# Nanobody mutations against a Micromonosporaceae NUDIX hydrolase

Target, a NUDIX hydrolase from Micromonosporaceae (possibly a single domain): MQDPERPIITTATRQVYASRWWQVEEHDVVHADGTPGMFNVLHCGDGVTILAVTSDGDLCLIREYKYAIGRHILQLPSGGVDDGEQPLQAAMRELLEETGLAAATWTSAGIVHPYPTNVAATVHLFIAHDARPVQDPEPGIDLLRVDRDTALDLITKHEVTHAASLACLLTYLLRERVHPPAGGG

Starting nanobody, numbered sequentially like the target: QVQLVESGGGLVQPGGSLRLSCAASGFTISTAFMGWYRQAPGKQRELVARFLSNGRTYYADSVKGRFTISGDNAKNTVYLQMNSLKPEDTAVYYCNAIALDPDEEGVARDYWGQGTQVTVSS

This is the structural model for those sequences.
Amino acid sequence: MQDPERPIITTATRQVYASRWWQVEEHDVVHADGTPGMFNVLHCGDGVTILAVTSDGDLCLIREYKYAIGRHILQLPSGGVDDGEQPLQAAMRELLEETGLAAATWTSAGIVHPYPTNVAATVHLFIAHDARPVQDPEPGIDLLRVDRDTALDLITKHEVTHAASLACLLTYLLRERVHPPAGGG
Amino acid sequence: QVQLVESGGGLVQPGGSLRLSCAASGFTISTAFMGWYRQAPGKQRELVARFLSNGRTYYADSVKGRFTISGDNAKNTVYLQMNSLKPEDTAVYYCNAIALDPDEEGVARDYWGQGTQVTVSS
């Protein structure tokens, strides 16, 4: 009887590709009904995506060239979690490196699995509150400040195509509808 | 509690060198973004160098190639090696840390030292 918590059993594993960024494994499996199968599993480490919100309530997006897509896209600051780094530490580092912003208060906006059929990775989503500039942004990245209504317009017009950015933005914007911020001082 | 204590400032001739030290307590420097700022009289405080996690660094254009930030985790101390000093480098130098508050989840704080004077003149 197969464990219902593990409905697909791995019977063999082999590495079929490796580079400094990616490892691909081939897994032979048996499904719950006894049917043999195969999965390709990509390992590329965890990531972070950060929505930085200024004290005025503006949202910080970036425009970055994506080689695989062949164009600049709108997204939130994002990057990989380095070995020995906790996700929140990585989020703080990536925000500083890409945008030059620091923030006093950080809250989780959850996680996403960017392509869970084949990619064994988690992207950790963070909201960085009261973000302020503390150093120069990375050359080649365009930093944009947009208000809430502009962000909603960009989302509804499908101008934000980076999945983790969309998830983080929507989580923040939906939480604001349920728990609007208290009046400012 | 968190404390940053700078040392190593002083008077030096143009072209000379100084090494500033910042001893940290109340947190581990490997979990923080350590930096050096400076403030000359009548000017705003400016970032000079920042030591990010995993050995990554940032330097202001005005000090690139002359200043080096480094850390010693065993001593919980961050250094600023300042070479080829110019009169324009005269300022109070402040150690800064951006670190997560160990007692409040998700809170990052700026911590500041008292500052150490560096004077570059003949």
């Amino acid at each position: 009887m197969q464990d219902p918590e593990r409905p697909i059993i791995t019977t063999a594993t082999r590495q079929v590709y490796a580079s400094r960024w990616w490892q691909v494994e081939e897994h032979d499996v048996v499904h719950a009904d006894g049917t043999p199968g195969m999965f390709n599993v990509l390992h590329c480490g965890d990531g972070v995506t950060i929505l930085a919100v200024t004290s005025d309530g503006d949202l910080c997006l970036i425009r970055e060239y994506k080689y695989a897509i062949g164009r600049h896209i709108l997204q939130l600051p994002s990057g990989g979690v380095d070995d020995g780094e906790q996700p929140l530490q990585a989020a703080m580092r990536e925000l500083l490196e890409e945008t030059g912003l620091a923030a006093a208060t950080w809250t989780s906006a959850g996680i996403v699995h960017p392509y869970p059929t084949n990619v064994a990775a988690t992207v950790h989503l963070f909201i960085a509150h009261d973000a302020r500039p503390v150093q120069d942004p990375e050359p080649g990245i365009d930093l944009l400040r947009v208000d809430r209504d502009t962000a909603l317009d960009l989302i509804t017009k499908h101008e934000v195509t980076h999945a983790a950015s969309l998830a983080c933005l929507l989580t923040y914007l939906l939480r604001e509808r349920v728990h609007p911020p208290a009046g400012g001082g | 509690q968190v404390q940053l204590v700078e040392s190593g400032g002083g008077l030096v001739q143009p072209g000379g060198s100084l090494r500033l030290s910042c001893a940290a307590s109340g947190f581990t420097i490997s979990t923080a973004f350590m930096g050096w700022y400076r403030q000359a009289p009548g000017k705003q405080r400016e970032l000079v160098a920042r030591f990010l996690s995993n050995g990554r660094t940032y330097y202001a254009d005005s000090v690139k190639g002359r200043f080096t930030i480094s850390g010693d985790n065993a001593k919980n101390t961050v250094y600023l090696q300042m070479n080829s000093l110019k009169p324009e480098d005269t300022a109070v130098y402040y150690c800064n840390a951006i670190a997560l508050d160990p007692d409040e989840e998700g809170v990052a704080r700026d911590y500041w030292g008292q500052g150490t004077q560096v004077t570059v003149s003949s």

All structures and binding effects are computed predictions, not experimental measurements.

## CDR3 and the target's strand

Design 1 introduces Thr31Asn + Asp110Glu. In the starting binder, Thr31 in CDR1 grazes target Gln89, and Asp110 in CDR3 forms a salt bridge with target Arg132. The predicted verdict is improved binding, and this design becomes the reference. Asn31 has no stable contact, while Glu110 keeps the bridge and adds packing and a backbone hydrogen bond with target Ala104. The longer acid may reach Arg132 more comfortably, but the pose also shifts, and neither mutation is isolated.

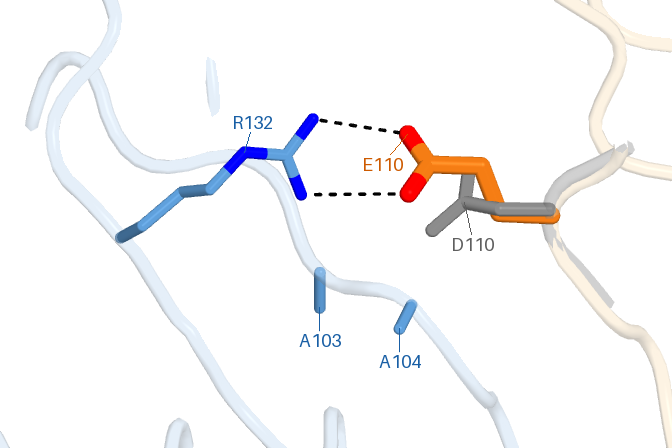
Asp110Glu near target Ala103, Ala104 and Arg132, with the old binder overlaid on the new pose (old side chain gray, new orange, target blue). The close-ups each come from a single predicted structure, whose polar contacts are dashed; the discussion ignores those that don't recur across predictions.

Design 2 carries Leu52Ile + Ala108Val. Leu52 in CDR2 rests against target Arg93, and Ala108 in CDR3 shares a backbone hydrogen bond with target Trp106. In the model, this variant may well bind far less tightly than the reference, so it is dropped. No reliable pose emerges, leaving no contacts to explain the loss.

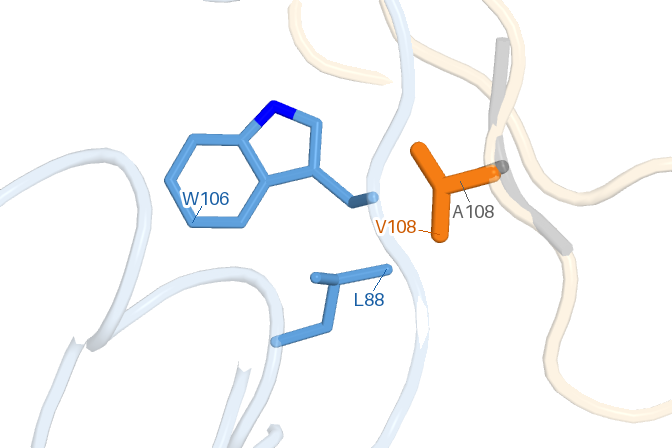
Ala108Val overlaid on the reference pose, near target Leu88 and Trp106.

Design 3 makes Ser30Asp + Gly106Glu. Ser30 in CDR1 brushes target Gln89, and Gly106 in CDR3 lightly touches target Trp106, Thr107 and Ser108. The pair is expected to weaken binding and is not kept. Asp30 gains a backbone-mediated hydrogen bond to Gln89, while Glu106 remains only lightly engaged. The contacts do not explain the decline, although neither new charge finds a salt-bridge partner.

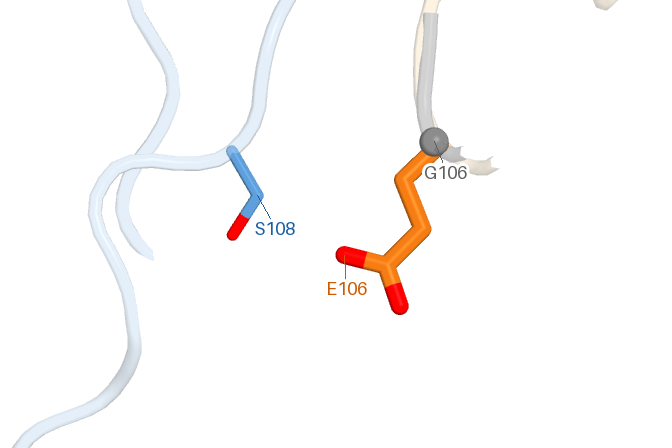
Gly106Glu beside target Ser108.

## The helix and its neighboring loops

Design 4 combines Ser30Thr + Phe33Leu in CDR1. Ser30 skims target Gln89, and Phe33 lies against Met92 on the target's helix. Set against the reference, predicted affinity comes out far behind, and the design is discarded. Its placement is uncertain, but leucine may cover the methionine less well than a flat aromatic ring.

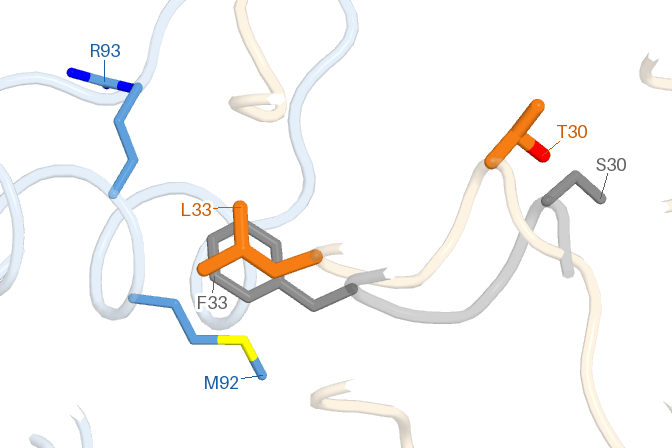
Phe33Leu and Ser30Thr, with target Met92 and Arg93.

Design 5 tests Tyr58Phe + Glu110Thr. Tyr58 in CDR2 packs against and hydrogen-bonds to target Gln135, while Glu110 engages target Ala104 and Arg132. The computed verdict is greatly reduced binding, so the reference stands. No dependable complex is found. Removing the tyrosine hydroxyl, the charge that pairs with Arg132, or both could be responsible.

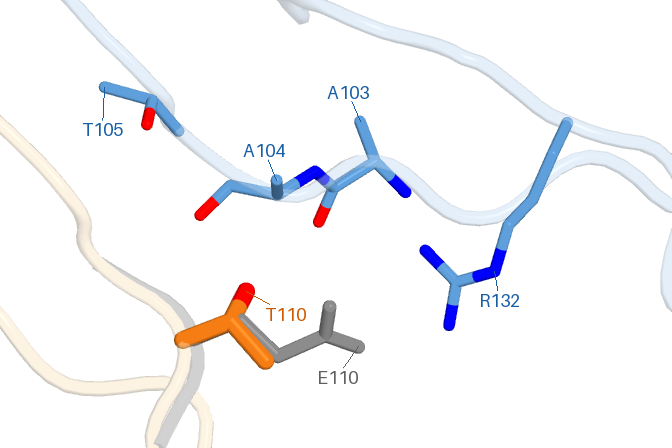
Glu110Thr overlaid on the reference pose, near target Ala103, Ala104, Thr105 and Arg132.

Design 6 pairs Asn54Ser + Glu110Gln. Asn54 in CDR2 hydrogen-bonds to the backbone of target Asp83, and Glu110 holds the Arg132 bridge. This variant is predicted to bind much less tightly and is set aside, with its pose unresolved. Glutamine has glutamate's length without its charge, which suggests that the salt bridge matters, though Ser54 may contribute.

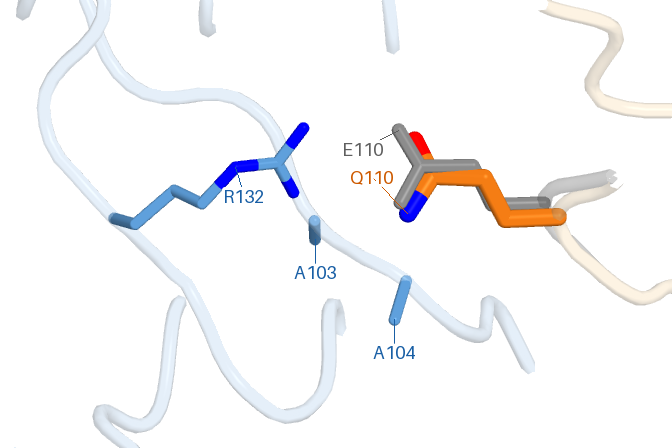
Glu110Gln overlaid on the reference pose, near target Ala103, Ala104 and Arg132.

Design 7 applies Ser53Asp + Asn54Phe in CDR2. Ser53 packs against and hydrogen-bonds to target Glu85, and Asn54 bonds to the target's Asp83 backbone. The pair is expected to weaken binding sharply and is rejected. The model cannot place it confidently. Asp53 may be repelled by this acidic target loop, and Phe54 may be too bulky.

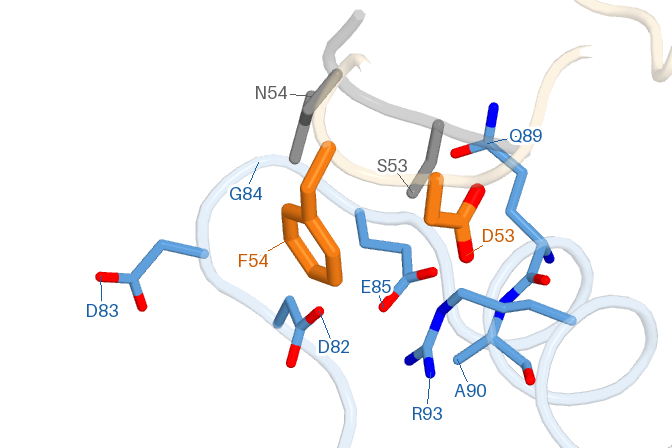
Ser53Asp and Asn54Phe overlaid on the reference pose, with target Asp82 to Glu85, Gln89 and Arg93.

Design 8 brings Phe33Lys + Val107Ile. Phe33 covers target Met92, and Val107 in CDR3 leans on target Thr107. Computed affinity falls far behind the reference, which is retained. No convincing pose results. A charged lysine is a plausible misfit against the methionine, although the extra bulk of Ile107 cannot be excluded.

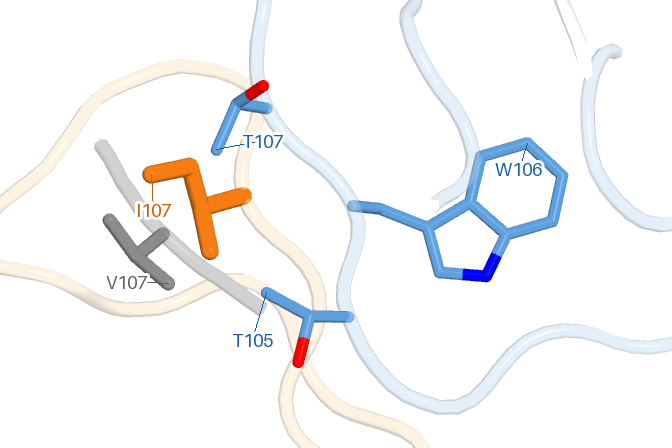
Val107Ile overlaid on the reference pose, beside target Thr105, Trp106 and Thr107.

## CDR2 and the strand pairing

Design 9 introduces Asn54Pro + Ala108Val. Asn54 bonds to the backbone of target Asp83, and Ala108 pairs with that of target Trp106. The predicted verdict is improved binding, making this the new reference. Pro54 has no persistent contact, while Val108 packs against target Met92 and Ala104 and forms a backbone hydrogen bond with Ala104.

The pose shifts: binder Phe33 regains target Leu96, and binder Leu47 and Arg50 return to target Gln135, while binder Ser53 loses its bond to target Glu85. Valine may fill nonpolar space, and proline may stiffen CDR2. Val108 was also in design 2, so its effect appears to depend on context.

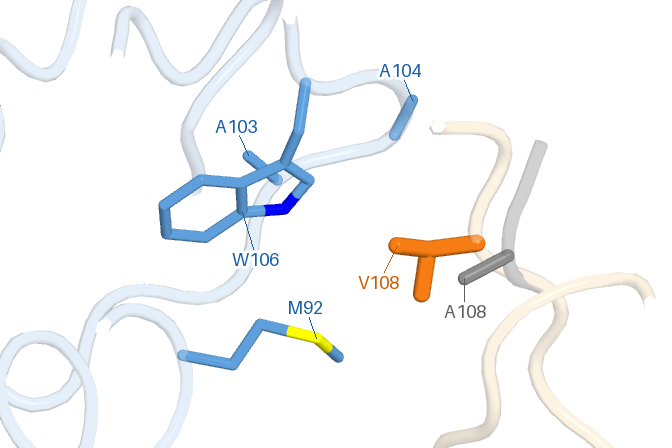
Ala108Val near target Met92, Ala103, Ala104 and Trp106, with the old binder overlaid on the new pose.

Design 10 carries Ser30Phe + Glu110Asp. Ser30 now has no lasting contact, and Glu110 bridges to target Arg132. The model suggests far looser binding than the reference, and the variant is dropped. Phe30 only grazes target Gln89 and Asp110 keeps the bridge, so the contacts leave the large loss unexplained.

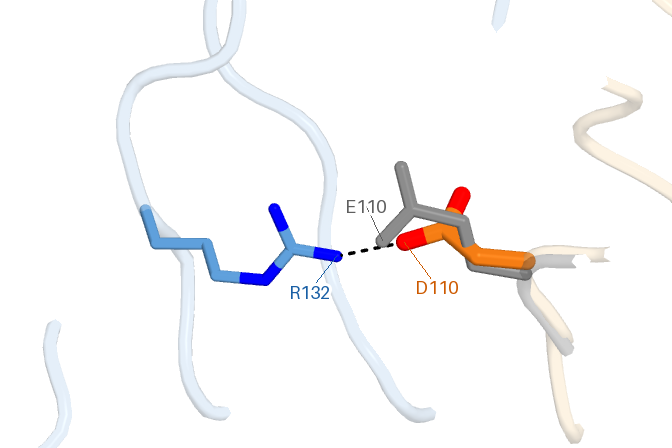
Glu110Asp beside target Arg132.

Design 11 makes Leu52Tyr + Gly106Ala. Leu52 packs against target Arg93, Leu96 and Glu97, and Gly106 pairs with the backbone of target Trp106. The mutations are expected to weaken binding greatly and are not adopted. Those contacts persist, Tyr52 adds a hydrogen bond to target Gln135, and Ala106 packs against Trp106. However, binder Tyr58 loses its hydrogen bond to target Asp136. The larger ring may disturb its neighbors, or position 106 may need glycine's flexibility.

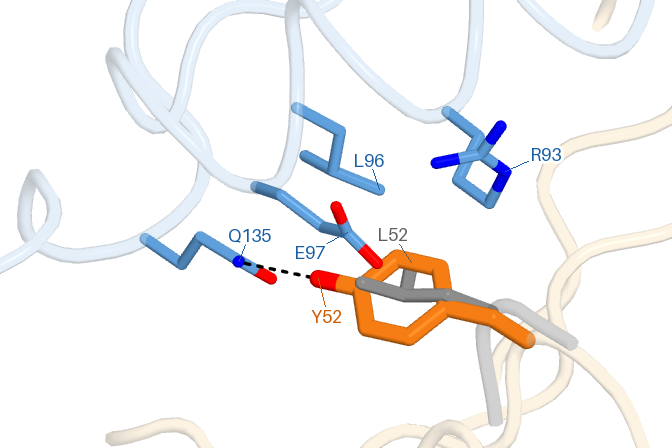
Leu52Tyr with target Arg93, Leu96, Glu97 and Gln135.

Design 12 combines Ala32Gly + Leu52Ile. Ala32 in CDR1 makes no regular contact, and Leu52 sits on target Arg93, Leu96 and Glu97. Predicted affinity comes out ahead, and this design becomes the reference. Gly32 stays unengaged, while Ile52 keeps Arg93 and Leu96 but leaves Glu97, so no added contact explains the gain. Both mutations of design 2 are now present, suggesting that the surrounding loop residues govern their fit.

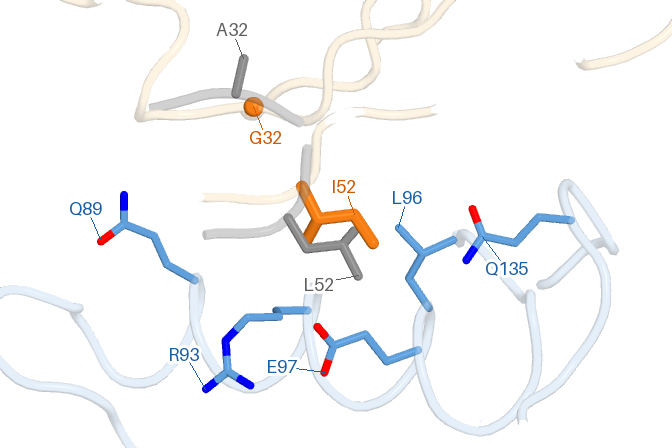
Leu52Ile and Ala32Gly, with target Gln89, Arg93, Leu96, Glu97 and Gln135.

## The helix face and the Arg132 loop

Design 13 tests Phe33Tyr + Ser53Asp. Phe33 lies across target Met92, Arg93 and Leu96, while Ser53 has no stable partner. The computed verdict is greatly reduced binding, and the reference is unchanged. No trustworthy pose is obtained. The hydroxyl may suit this largely nonpolar patch poorly, but Asp53, shared with design 7, is also suspect.

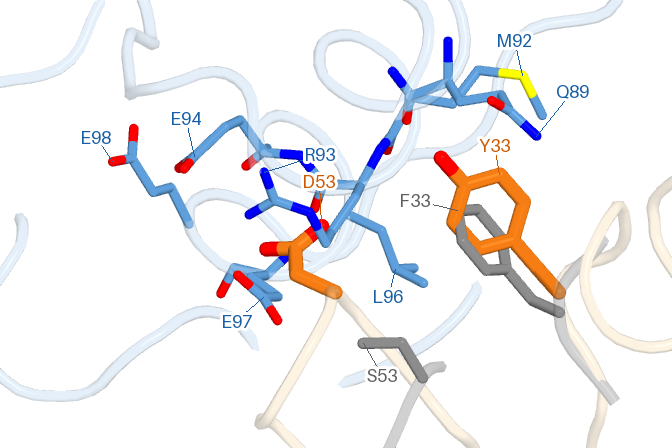
Phe33Tyr and Ser53Asp overlaid on the reference pose, with target Gln89, Met92, Arg93, Leu96 and Glu97.

Design 14 pairs Ser53Pro + Glu110Gln. Ser53 is unengaged, and Glu110 bridges to target Arg132. This variant is predicted to bind far less tightly and is discarded, with no assured placement. Losing the charge is again a likely cause, although a proline next to Pro54 could distort CDR2.

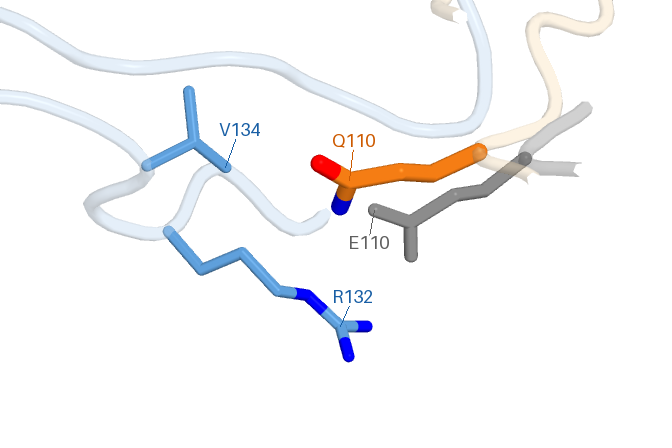
Glu110Gln near target Arg132 and Val134.

Design 15 applies Arg50Leu + Ile52Leu in CDR2. Arg50 hydrogen-bonds to target Gln135 and the Val134 backbone, and Ile52 contacts target Arg93 and Leu96. The pair is expected to weaken binding severely and is rejected. The pose is indeterminate. Earlier references accommodated Leu52, so the loss of arginine's hydrogen bonds is the likelier cause.

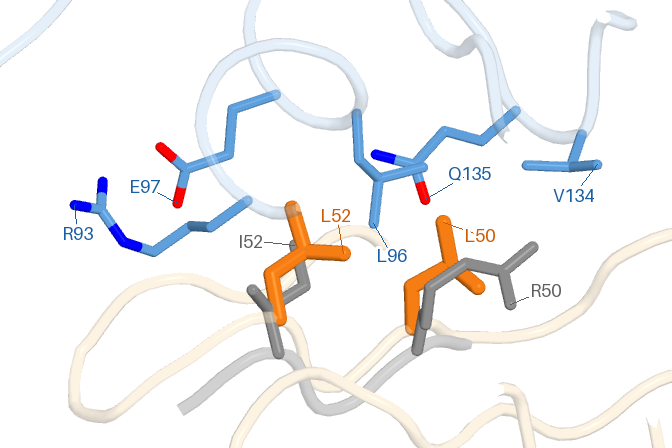
Ile52Leu and Arg50Leu overlaid on the reference pose, with target Arg93, Leu96, Glu97, Val134 and Gln135.

Design 16 brings Tyr58Leu + Leu100Phe. Tyr58 packs against target Gln135 and Asp136 and hydrogen-bonds to the latter, while Leu100 in CDR3 meets target Leu88 and Met92. Modelled affinity comes out far behind, and the design is not kept. No credible pose is found. Leu58 lacks the ring and hydroxyl, and Phe100 may crowd the helix.

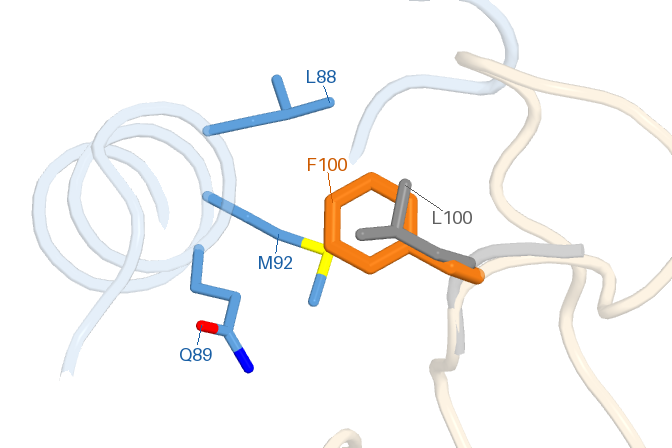
Leu100Phe near target Leu88, Gln89 and Met92.

## The assembled interface

Design 12 is the best overall, carrying Thr31Asn + Ala32Gly + Leu52Ile + Asn54Pro + Ala108Val + Asp110Glu. It is predicted to bind far better than the start, with moderate confidence in the interface.

Final nanobody: QVQLVESGGGLVQPGGSLRLSCAASGFTISNGFMGWYRQAPGKQRELVARFISPGRTYYADSVKGRFTISGDNAKNTVYLQMNSLKPEDTAVYYCNAIALDPDEEGVVREYWGQGTQVTVSS

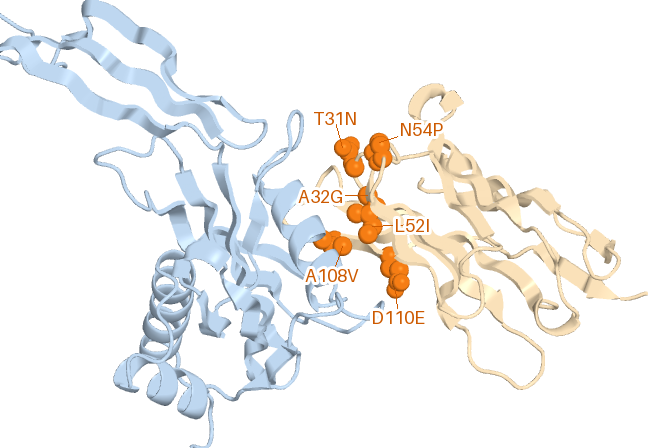
The final complex, with the target pale blue, the binder pale orange and side chains that differ from the start as orange spheres.

The predictions favor nonpolar cover for the target's helix: binder Phe33 over Met92, Arg93 and Leu96, Ile52 over Arg93 and Leu96, and Leu100 over Leu88 and Met92. In CDR3, they favor Gly106 and Val108, whose backbones pair with target Trp106 and Ala104, and an acid at 110, preferably glutamate, facing target Arg132.

The target's loop from Val134 to Asp136 appears to want hydrogen-bond donors, supplied by binder Arg50 and Tyr58. Other modelled contacts, not tested by mutation, include binder Arg56 bridging to target Asp82 and Glu97, and binder Ile98 packing against target Ala102 and Val134.

The predictions disfavor neutralizing binder position 110, replacing Phe33, Arg50 or Tyr58, placing an acid at 53, adding a side chain at 106, and putting aromatic rings at 52 or 100. Because every design changes two residues, these preferences are inferences and may depend on the neighboring loops.